Biochemist: The target is a stress-response A/B barrel domain-containing protein from Bacteroidota.

Its sequence is: MPQNYFMVRHIVFLKYQGLLNQADQDEVVREVKSQLELLPAIIPGIDFFEVHHVLPIDGSSPDLVIVSEFADMDALKAYLFHPAHLAFVEWNKDKCPKIAAADSLI

The starting nanobody is: EVQLVESGGGLVQPGGSLTLSCAASGSLFDELPFAWYRQAPGKKRELVAGIENDGSTIYMDSVKGRFTISRDNAKNSVYLQMNSLRAEDTAVYYCAAFNFDDDTLVYWGQGTLVTVSS

In silico complex, binder last:
């Protein structure tokens, strides 16, 4: 495949999985989004990285979506194994854990 | 549940070699990525090398060409061959296993000390 037409898009859905009331849940979700938004300044090799609140269609909808892009699979792997990413994952495990992820060529 | 035990650390002169081993117990080894991390005094923990379940690898730039990560799924073990050691490689080395599909769980070993000194 031509190298210059394909990057890797990494999409992750996160969902709050606690028992707090709605106001406290919303605060946790905002904090998780804020912490995610720090990662592009710390982790090299991220070509695109945005975190968005998901529109609530029903009770199964995620709370956040991460849309990210990397030059190739090696750059994506470097992100996944990066200590700052792992620190976020460990901090986030009782807040808004990942419920789905997808990777595609673009 | 995965339990990890590192071994092989010790004192070595600059230019020397060590092999670190990480023995995993539990039922999940074959499907998990593994990595070695290190933490020197006063520094943050950093990735040294990672290996996927399919054998593909990643290395930090400063160890490329000197360190080799490998896995032996039959023995539930991951290895870090460290050659051409330098003083800056002095650190506690940790083995970690990941379940990226299940809330990205991370399992850590207790660490093994590597000291590179003349």
């Amino acid at each position: 495949m031509p190298q210059n037409y394909f990057m890797v898009r990494h999409i992750v859905f996160l969902k709050y999985q606690g028992l707090l009331n709605q106001a406290d849940q919303d605060e946790v979700v905002r904090e998780v989004k804020s912490q995610l938004e720090l990662l592009p300044a710390i982790i090299p090799g991220i070509d695109f990285f945005e975190v968005h609140h998901v529109l609530p269609i029903d009770g199964s909808s995620p709370d956040l979506v991460i849309v990210s892009e990397f030059a190739d699979m090696d750059a994506l792997k470097a992100y996944l194994f990066h200590p700052a990413h792992l620190a976020f994952v460990e901090w986030n495990k009782d807040k808004c854990p990942k419920i789905a992820a997808a990777d595609s060529l673009i | 549940e995965v339990q990890l035990v590192e071994s092989g650390g010790g004192l070595v002169q600059p230019g020397g070699s060590l092999t670190l081993s990480c023995a995993a117990s539990g039922s999940l080894f074959d499907e998990l990525p593994f990595a070695w991390y290190r933490q020197a005094p006063g520094k943050k923990r950093e990735l040294v090398a990672g290996i996927e379940n399919d054998g593909s690898t990643i290395y930090m730039d400063s160890v490329k060409g000197r360190f080799t990560i490998s896995r032996d799924n039959a023995k539930n073990s991951v290895y870090l061959q460290m050659n051409s050691l330098r003083a800056e490689d002095t650190a506690v080395y940790y083995c970690a296993a990941f379940n990226f599909d299940d809330d990205t769980l991370v399992y850590w070993g207790q660490g093994t000390l590597v000291t590179v000194s003349s």

Where does it sit?

Structural biologist: On a mostly helical surface running from target K77 to E90, with the P97 and K98 loop alongside. Target F81 is surrounded by residues from all three CDRs, plus framework Y37 and L47. Numbering is sequential along each chain, without an antibody scheme. Every structure and outcome here is computed, and nothing is measured.

Biochemist: What happens with A35F+S56Y+D103W?

Structural biologist: A35 in CDR1 rests against target F81, S56 in CDR2 hydrogen-bonds to target K77, and D103 in CDR3 touches target P97. The modelled interface deteriorates. No reliable pose emerges, so crowding by the aromatic rings is only a guess. The starting design remains the template, the best so far, on which each mutant is built.

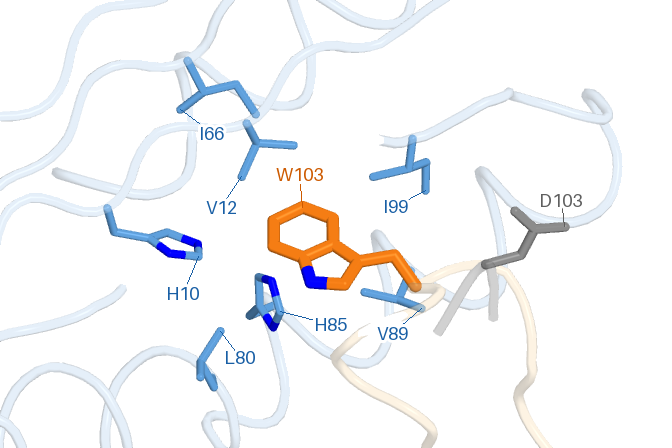
Binder D103W near target L80, H85, V89 and I99, with the old side chain gray, the new one orange and target residues blue. Only one of the repeated predictions is pictured each time, with dashes for its possible hydrogen bonds; the text goes by what most predictions agree on, which may be fewer bonds.

Biochemist: And T104P alone?

Structural biologist: T104 in CDR3 lies against target V89. This mutant is expected to be a weaker binder. Its placement is uncertain, though proline may restrict the loop unhelpfully in this sequence context.

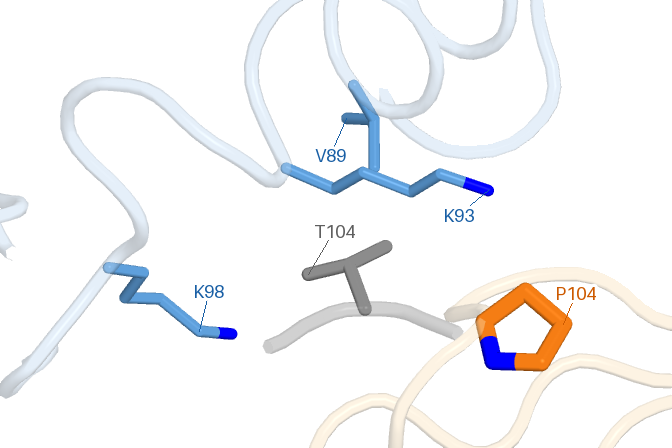
Binder T104P, laid onto the template's pose, near target V89, K93 and K98.

Biochemist: What about S56D+F98I+T104P?

Structural biologist: S56 and T104 meet target K77 and V89, while F98 in CDR3 contacts target F81 and L86. The modelled interface improves, and this becomes the template. D56 forms a salt bridge with target K77, I98 keeps the hydrophobic contacts, and P104 grazes target E90. Since T104P alone is unfavorable, the charge pairing or the trimmer residue at 98 probably helps, perhaps also by accommodating the proline.

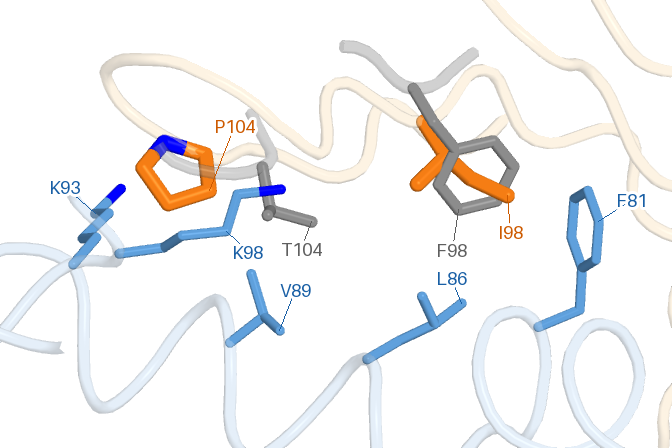
Binder F98I+T104P with target F81, L86, V89, K93 and K98.

Biochemist: How does A35K+I58H+V106F fare?

Structural biologist: A35 touches target F81, I58 in CDR2 spans target D74, K77, A78 and F81, and V106 in CDR3 meets target L86. The modelled interface deteriorates sharply, leaving no dependable pose. Charge or extra bulk may suit this largely hydrophobic patch poorly.

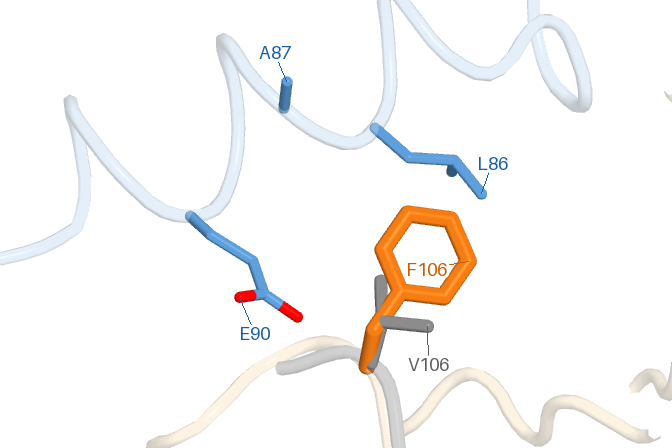
Binder V106F, laid onto the template's pose, near target L86, A87 and E90.

Biochemist: What does G50Q do?

Structural biologist: G50 in CDR2 has no consistent contact with the target. The mutant is expected to be a much weaker binder and cannot be placed reliably. Perhaps there is little room for a side chain here, or the backbone needs glycine's flexibility.

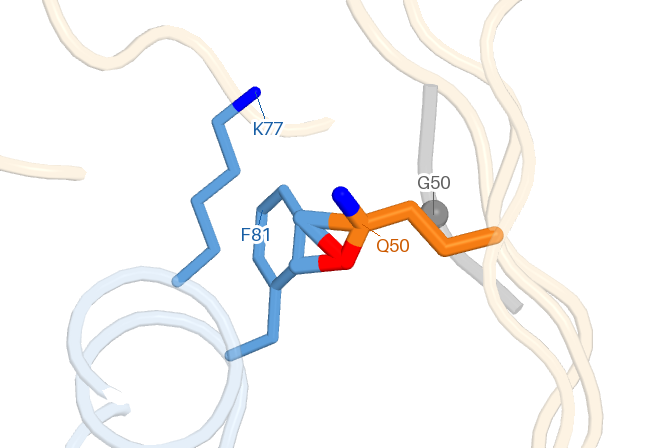
Binder G50Q with target K77 and F81.

Biochemist: And D101G+D102P+L105F?

Structural biologist: All are in CDR3, where neither aspartate steadily engages the target and L105 only brushes target E90. This mutant is expected to be a stronger binder and takes over as the template. P102 now rests on target I99, while G101 and F105 skim target K98 and V89, respectively. Binder F100 regains contact with target F81, and framework W108 reaches target L86. A better-seated loop could explain the gain, though no change is isolated.

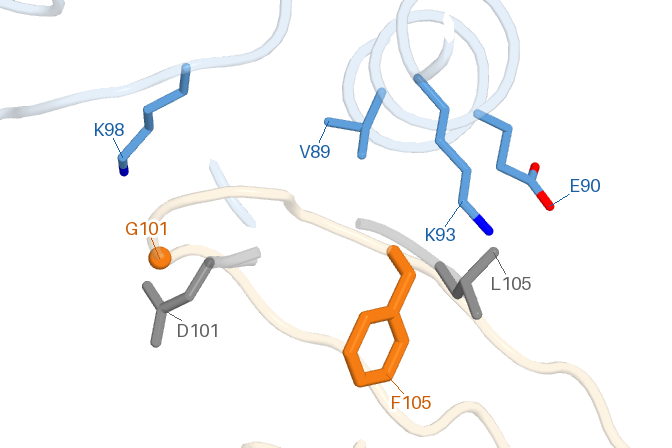
Binder L105F+D101G with target V89, E90, K93 and K98.

Biochemist: What comes of I98Y+P104V+F105Q?

Structural biologist: I98 contacts target F81 and L86, P104 lies against target V89 and K98, and F105 grazes that same valine. The modelled interface deteriorates greatly. Without a trustworthy pose, I can only suggest that tyrosine fits poorly or that removing proline loosens the loop.

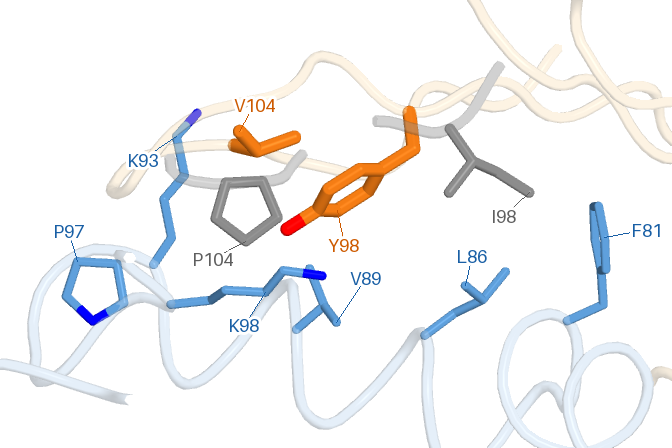
Binder I98Y+P104V, laid onto the template's pose, near target F81, L86, V89 and K98.

Biochemist: How about D56S+G101D+D103E?

Structural biologist: D56 pairs with target K77, G101 brushes target K98, and D103 shares a backbone hydrogen bond with that lysine. A weaker binder is expected. S56 makes a hydrogen bond in place of the salt bridge, and E103 has no stable contact. D101 gains a salt bridge to target K98, which apparently does not make up for those losses.

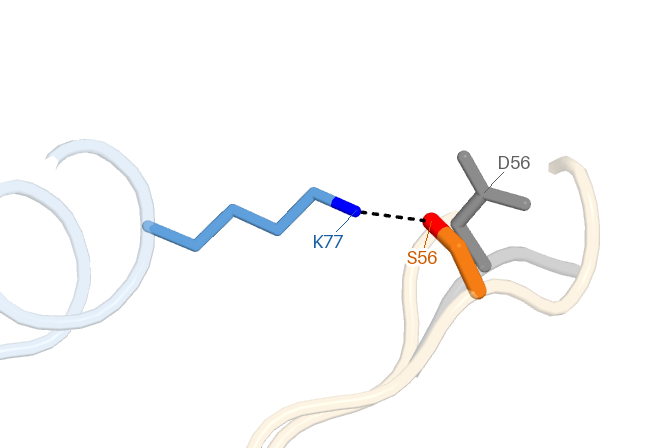
Binder D56S beside target K77.

Biochemist: And F100V+G101D+D103Q?

Structural biologist: F100 in CDR3 nestles against target L80, F81 and H85, while G101 and D103 meet target K98. Here the modelled interface deteriorates severely. V100 keeps a backbone hydrogen bond to target K98 but none of the ring's packing, and Q103 disengages. D101 again pairs with target K98. Valine is probably too short to fill the ring's space.

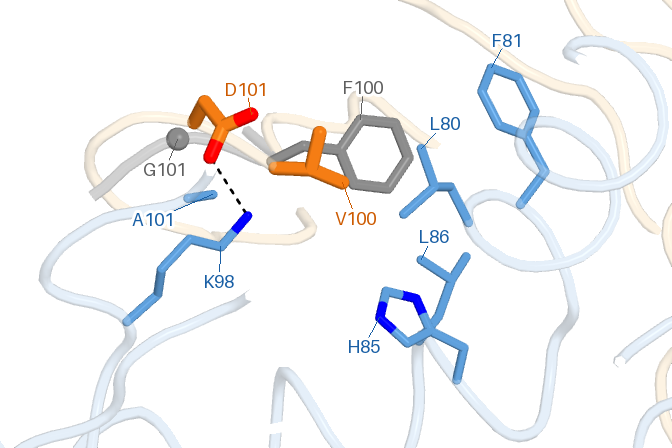
Binder F100V+G101D with target L80, F81, H85, L86 and K98.

Biochemist: What is predicted for E52Q+I58N+I98L?

Structural biologist: E52 in CDR2, I58 and I98 all touch target F81. I58 also covers target K77 and A78, and I98 target L86. The mutant is expected to be a far weaker binder, with no settled pose. Polar asparagine may give up useful hydrophobic packing, but the other changes could matter as much.

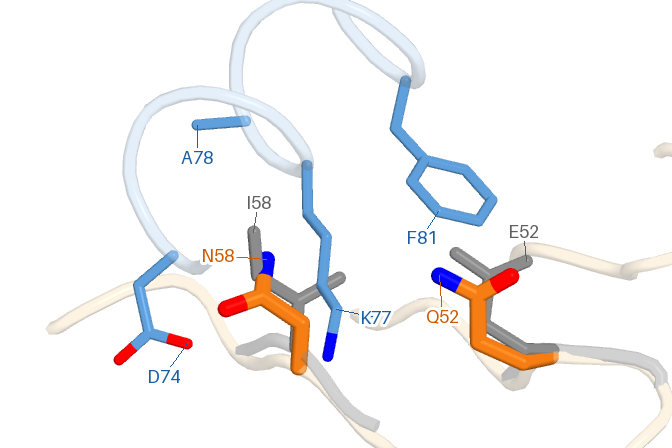
Binder I58N+E52Q, laid onto the template's pose, near target D74, K77, A78 and F81.

Biochemist: What about A35F+F100E+V106Y?

Structural biologist: A35 meets target F81, F100 target L80, F81 and H85, and V106 target L86 and E90. The modelled interface deteriorates drastically, and the new contacts cannot be read with confidence. Plausibly, glutamate is costly to bury where a ring sat, and the larger neighbors add crowding.

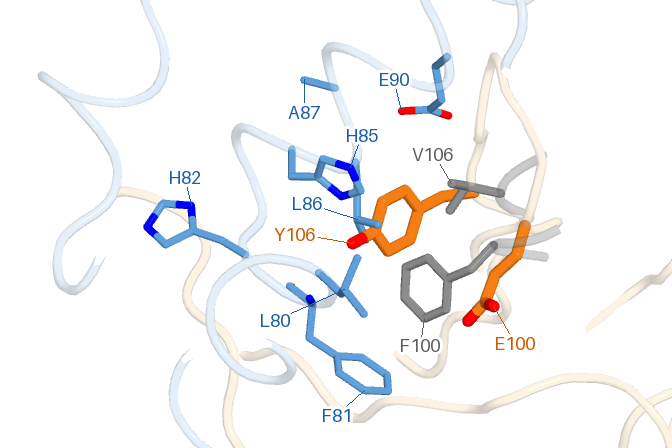
Binder F100E+V106Y, laid onto the template's pose, near target L80, F81, H85, L86 and E90.

Biochemist: And I51Y+D56N+T57V in CDR2?

Structural biologist: I51 skims target F81, D56 pairs with target K77, and T57 has no regular partner on the target. This is expected to be a much weaker binder. No reliable pose shows why, although asparagine removes a charge and tyrosine might distort the loop.

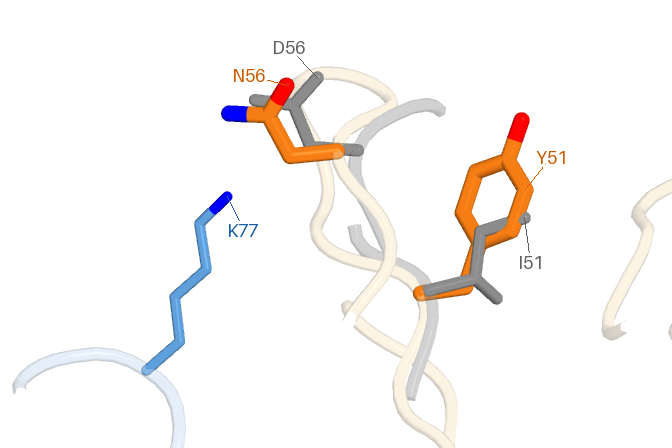
Binder D56N+I51Y, laid onto the template's pose, near target K77.

Biochemist: What does P33D do?

Structural biologist: P33 in CDR1 sits against target F81. The modelled interface improves greatly, making this mutant the template. D33 keeps that contact, while binder E52 gains packing and a salt bridge with target K77, and binder F100 reaches target L86. The benefit belongs to this change but looks indirect: replacing proline may let nearby side chains settle, and the negative charge may suit a lysine-bearing site.

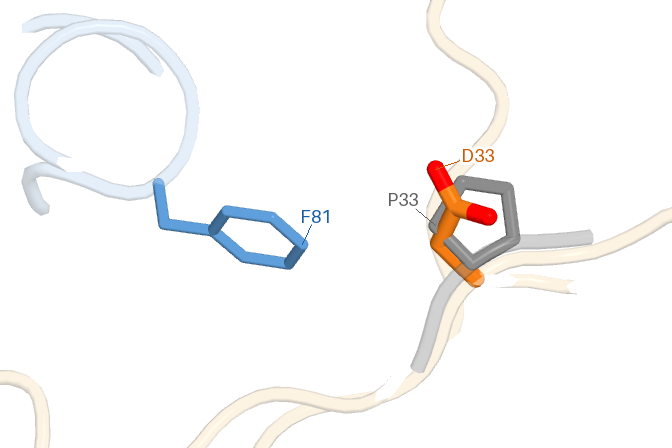
Binder P33D beside target F81.

Biochemist: How does D33R+F34W+F105Y compare?

Structural biologist: D33 contacts target F81, its neighbor F34 only brushes it, and F105 grazes target V89 and K93. The modelled interface deteriorates. R33 and W34 keep similar contacts, Y105 leans on target K93, and new polar contacts appear elsewhere. However, binder E52 loses its salt bridge, and binder F100 loses target F81 and its hydrogen bond to target K98. Arginine may upset the acidic group facing target K77.

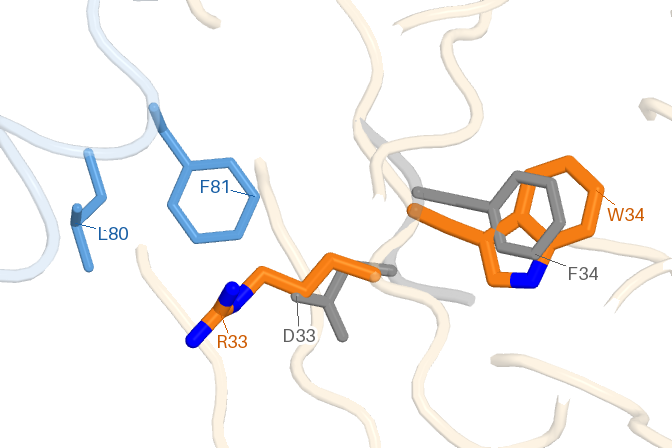
Binder D33R+F34W with target L80 and F81.

Biochemist: And A35V+I98V+F105I?

Structural biologist: A35 and I98 flank target F81, I98 also meets target L86, and F105 lightly touches target V89 and K93. A far weaker binder is expected. V35 still reaches target F81, but V98 and binder I58 do not. I105 loses steady contact, and binder P102 leaves target I99. All the changes are hydrophobic, which suggests that shape matters too.

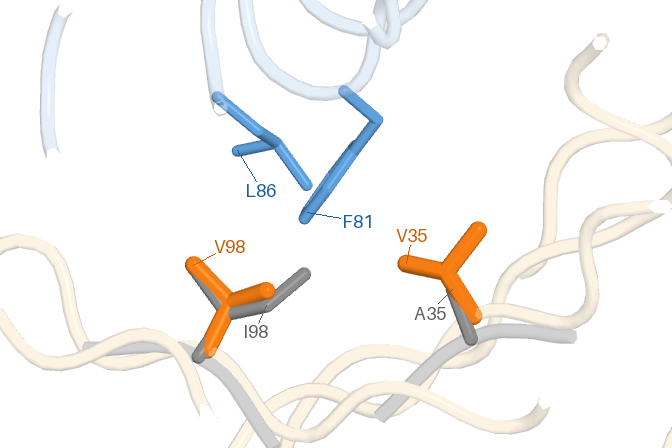
Binder I98V+A35V with target F81 and L86.

Biochemist: What happens with G50S+I98L+F100L?

Structural biologist: G50 grazes target F81, I98 contacts target F81 and L86, and F100 spans target L80, F81, H85 and L86. The modelled interface deteriorates sharply. S50 presses on target F81 and L98 keeps its partners, but L100's packing shrinks to target L80, and binder I58 loses target A78 and F81. Leucine probably cannot cover what the ring does, and serine may displace CDR2.

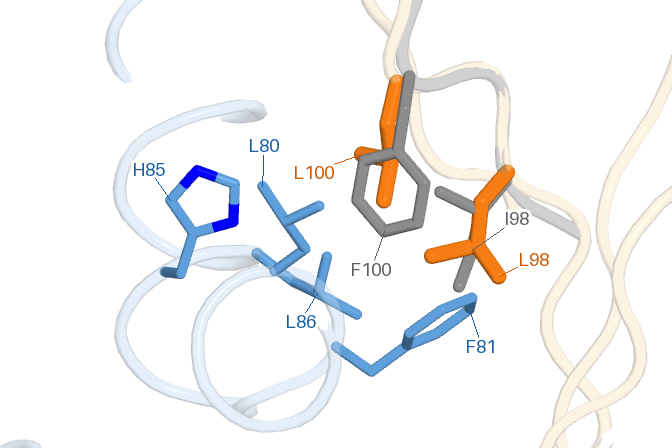
Binder F100L+I98L with target L80, F81, H85 and L86.

Biochemist: What about F100Y alone?

Structural biologist: F100 has that same packing, plus its backbone hydrogen bond to target K98. With just a hydroxyl added, the mutant is expected to be a much weaker binder. Y100 hydrogen-bonds to the backbone of target L80 and touches target H85, L86 and V89, but no longer F81. Binder P102 loses target I99, and binder D103 loses its bonds to target K93. Accommodating the hydroxyl seems to shift CDR3, at a cost the new hydrogen bond does not repay.

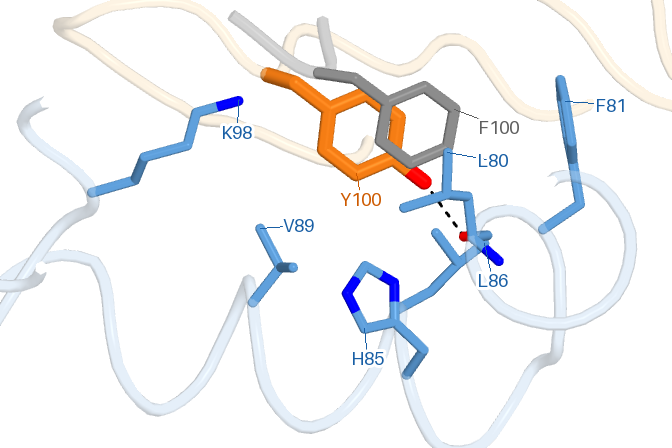
Binder F100Y with target L80, F81, H85, L86, V89 and K98.

Biochemist: And F100N+P104A+F105M?

Structural biologist: F100 fills the same site, P104 rests on target V89 and K98 with a backbone hydrogen bond to target K93, and F105 skims target V89 and K93. The modelled interface deteriorates severely. N100 keeps only its backbone bond, and A104 makes glancing contact. M105 meets target K93, but binder D103 loses its bonds to target K93 and K98. Losing both ring and proline probably unseats the loop.

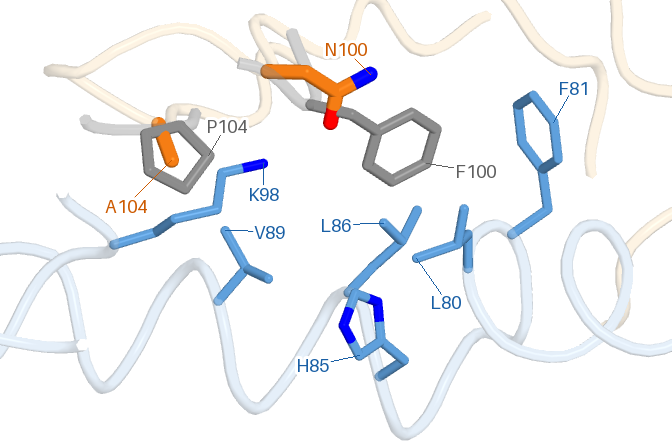
Binder F100N+P104A with target L80, F81, H85, L86, V89 and K98.

Biochemist: Which design is best overall?

Structural biologist: The one carrying P33D+S56D+F98I+D101G+D102P+T104P+L105F. Its interface is confidently predicted, and it is expected to be a far stronger binder than the start.

Its sequence is: EVQLVESGGGLVQPGGSLTLSCAASGSLFDELDFAWYRQAPGKKRELVAGIENDGDTIYMDSVKGRFTISRDNAKNSVYLQMNSLRAEDTAVYYCAAINFGPDPFVYWGQGTLVTVSS

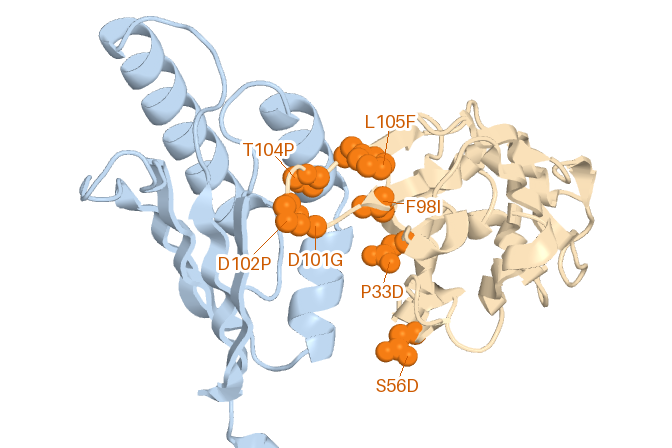
The whole final complex, with the target pale blue, the binder pale orange and side chains that differ from the start as orange spheres.

Biochemist: So what does this target want from a binder?

Structural biologist: The predictions favor a closely fitted, mostly hydrophobic surface around target F81 and L86. On the binder, that means small residues at 35 and 50, isoleucine at 58 and 98, valine at 106 and phenylalanine at 100. Framework Y37, L47 and W108 complete it, with Y37 hydrogen-bonding to the backbone of target F81 and W108 to target E90.

Around that core, they favor aspartate at binder 33 and acidic side chains facing the lysines: E52 and D56 for target K77, and D103 for target K93. In the favored CDR3, P102 lies on target I99 and P104 on target V89, while the backbone hydrogen-bonds to target K98, though P104 is unfavorable as a lone change to the start.

The clearest things to avoid are glutamine at binder 50 and tyrosine at binder 100, each costly by itself. Smaller residues at 100, larger ones at 35 and removal of the acids at 52, 56 or 103 are also disfavored, but only seen alongside other changes. In these predictions, an added hydrogen bond or salt bridge does not compensate for disturbed packing around target F81.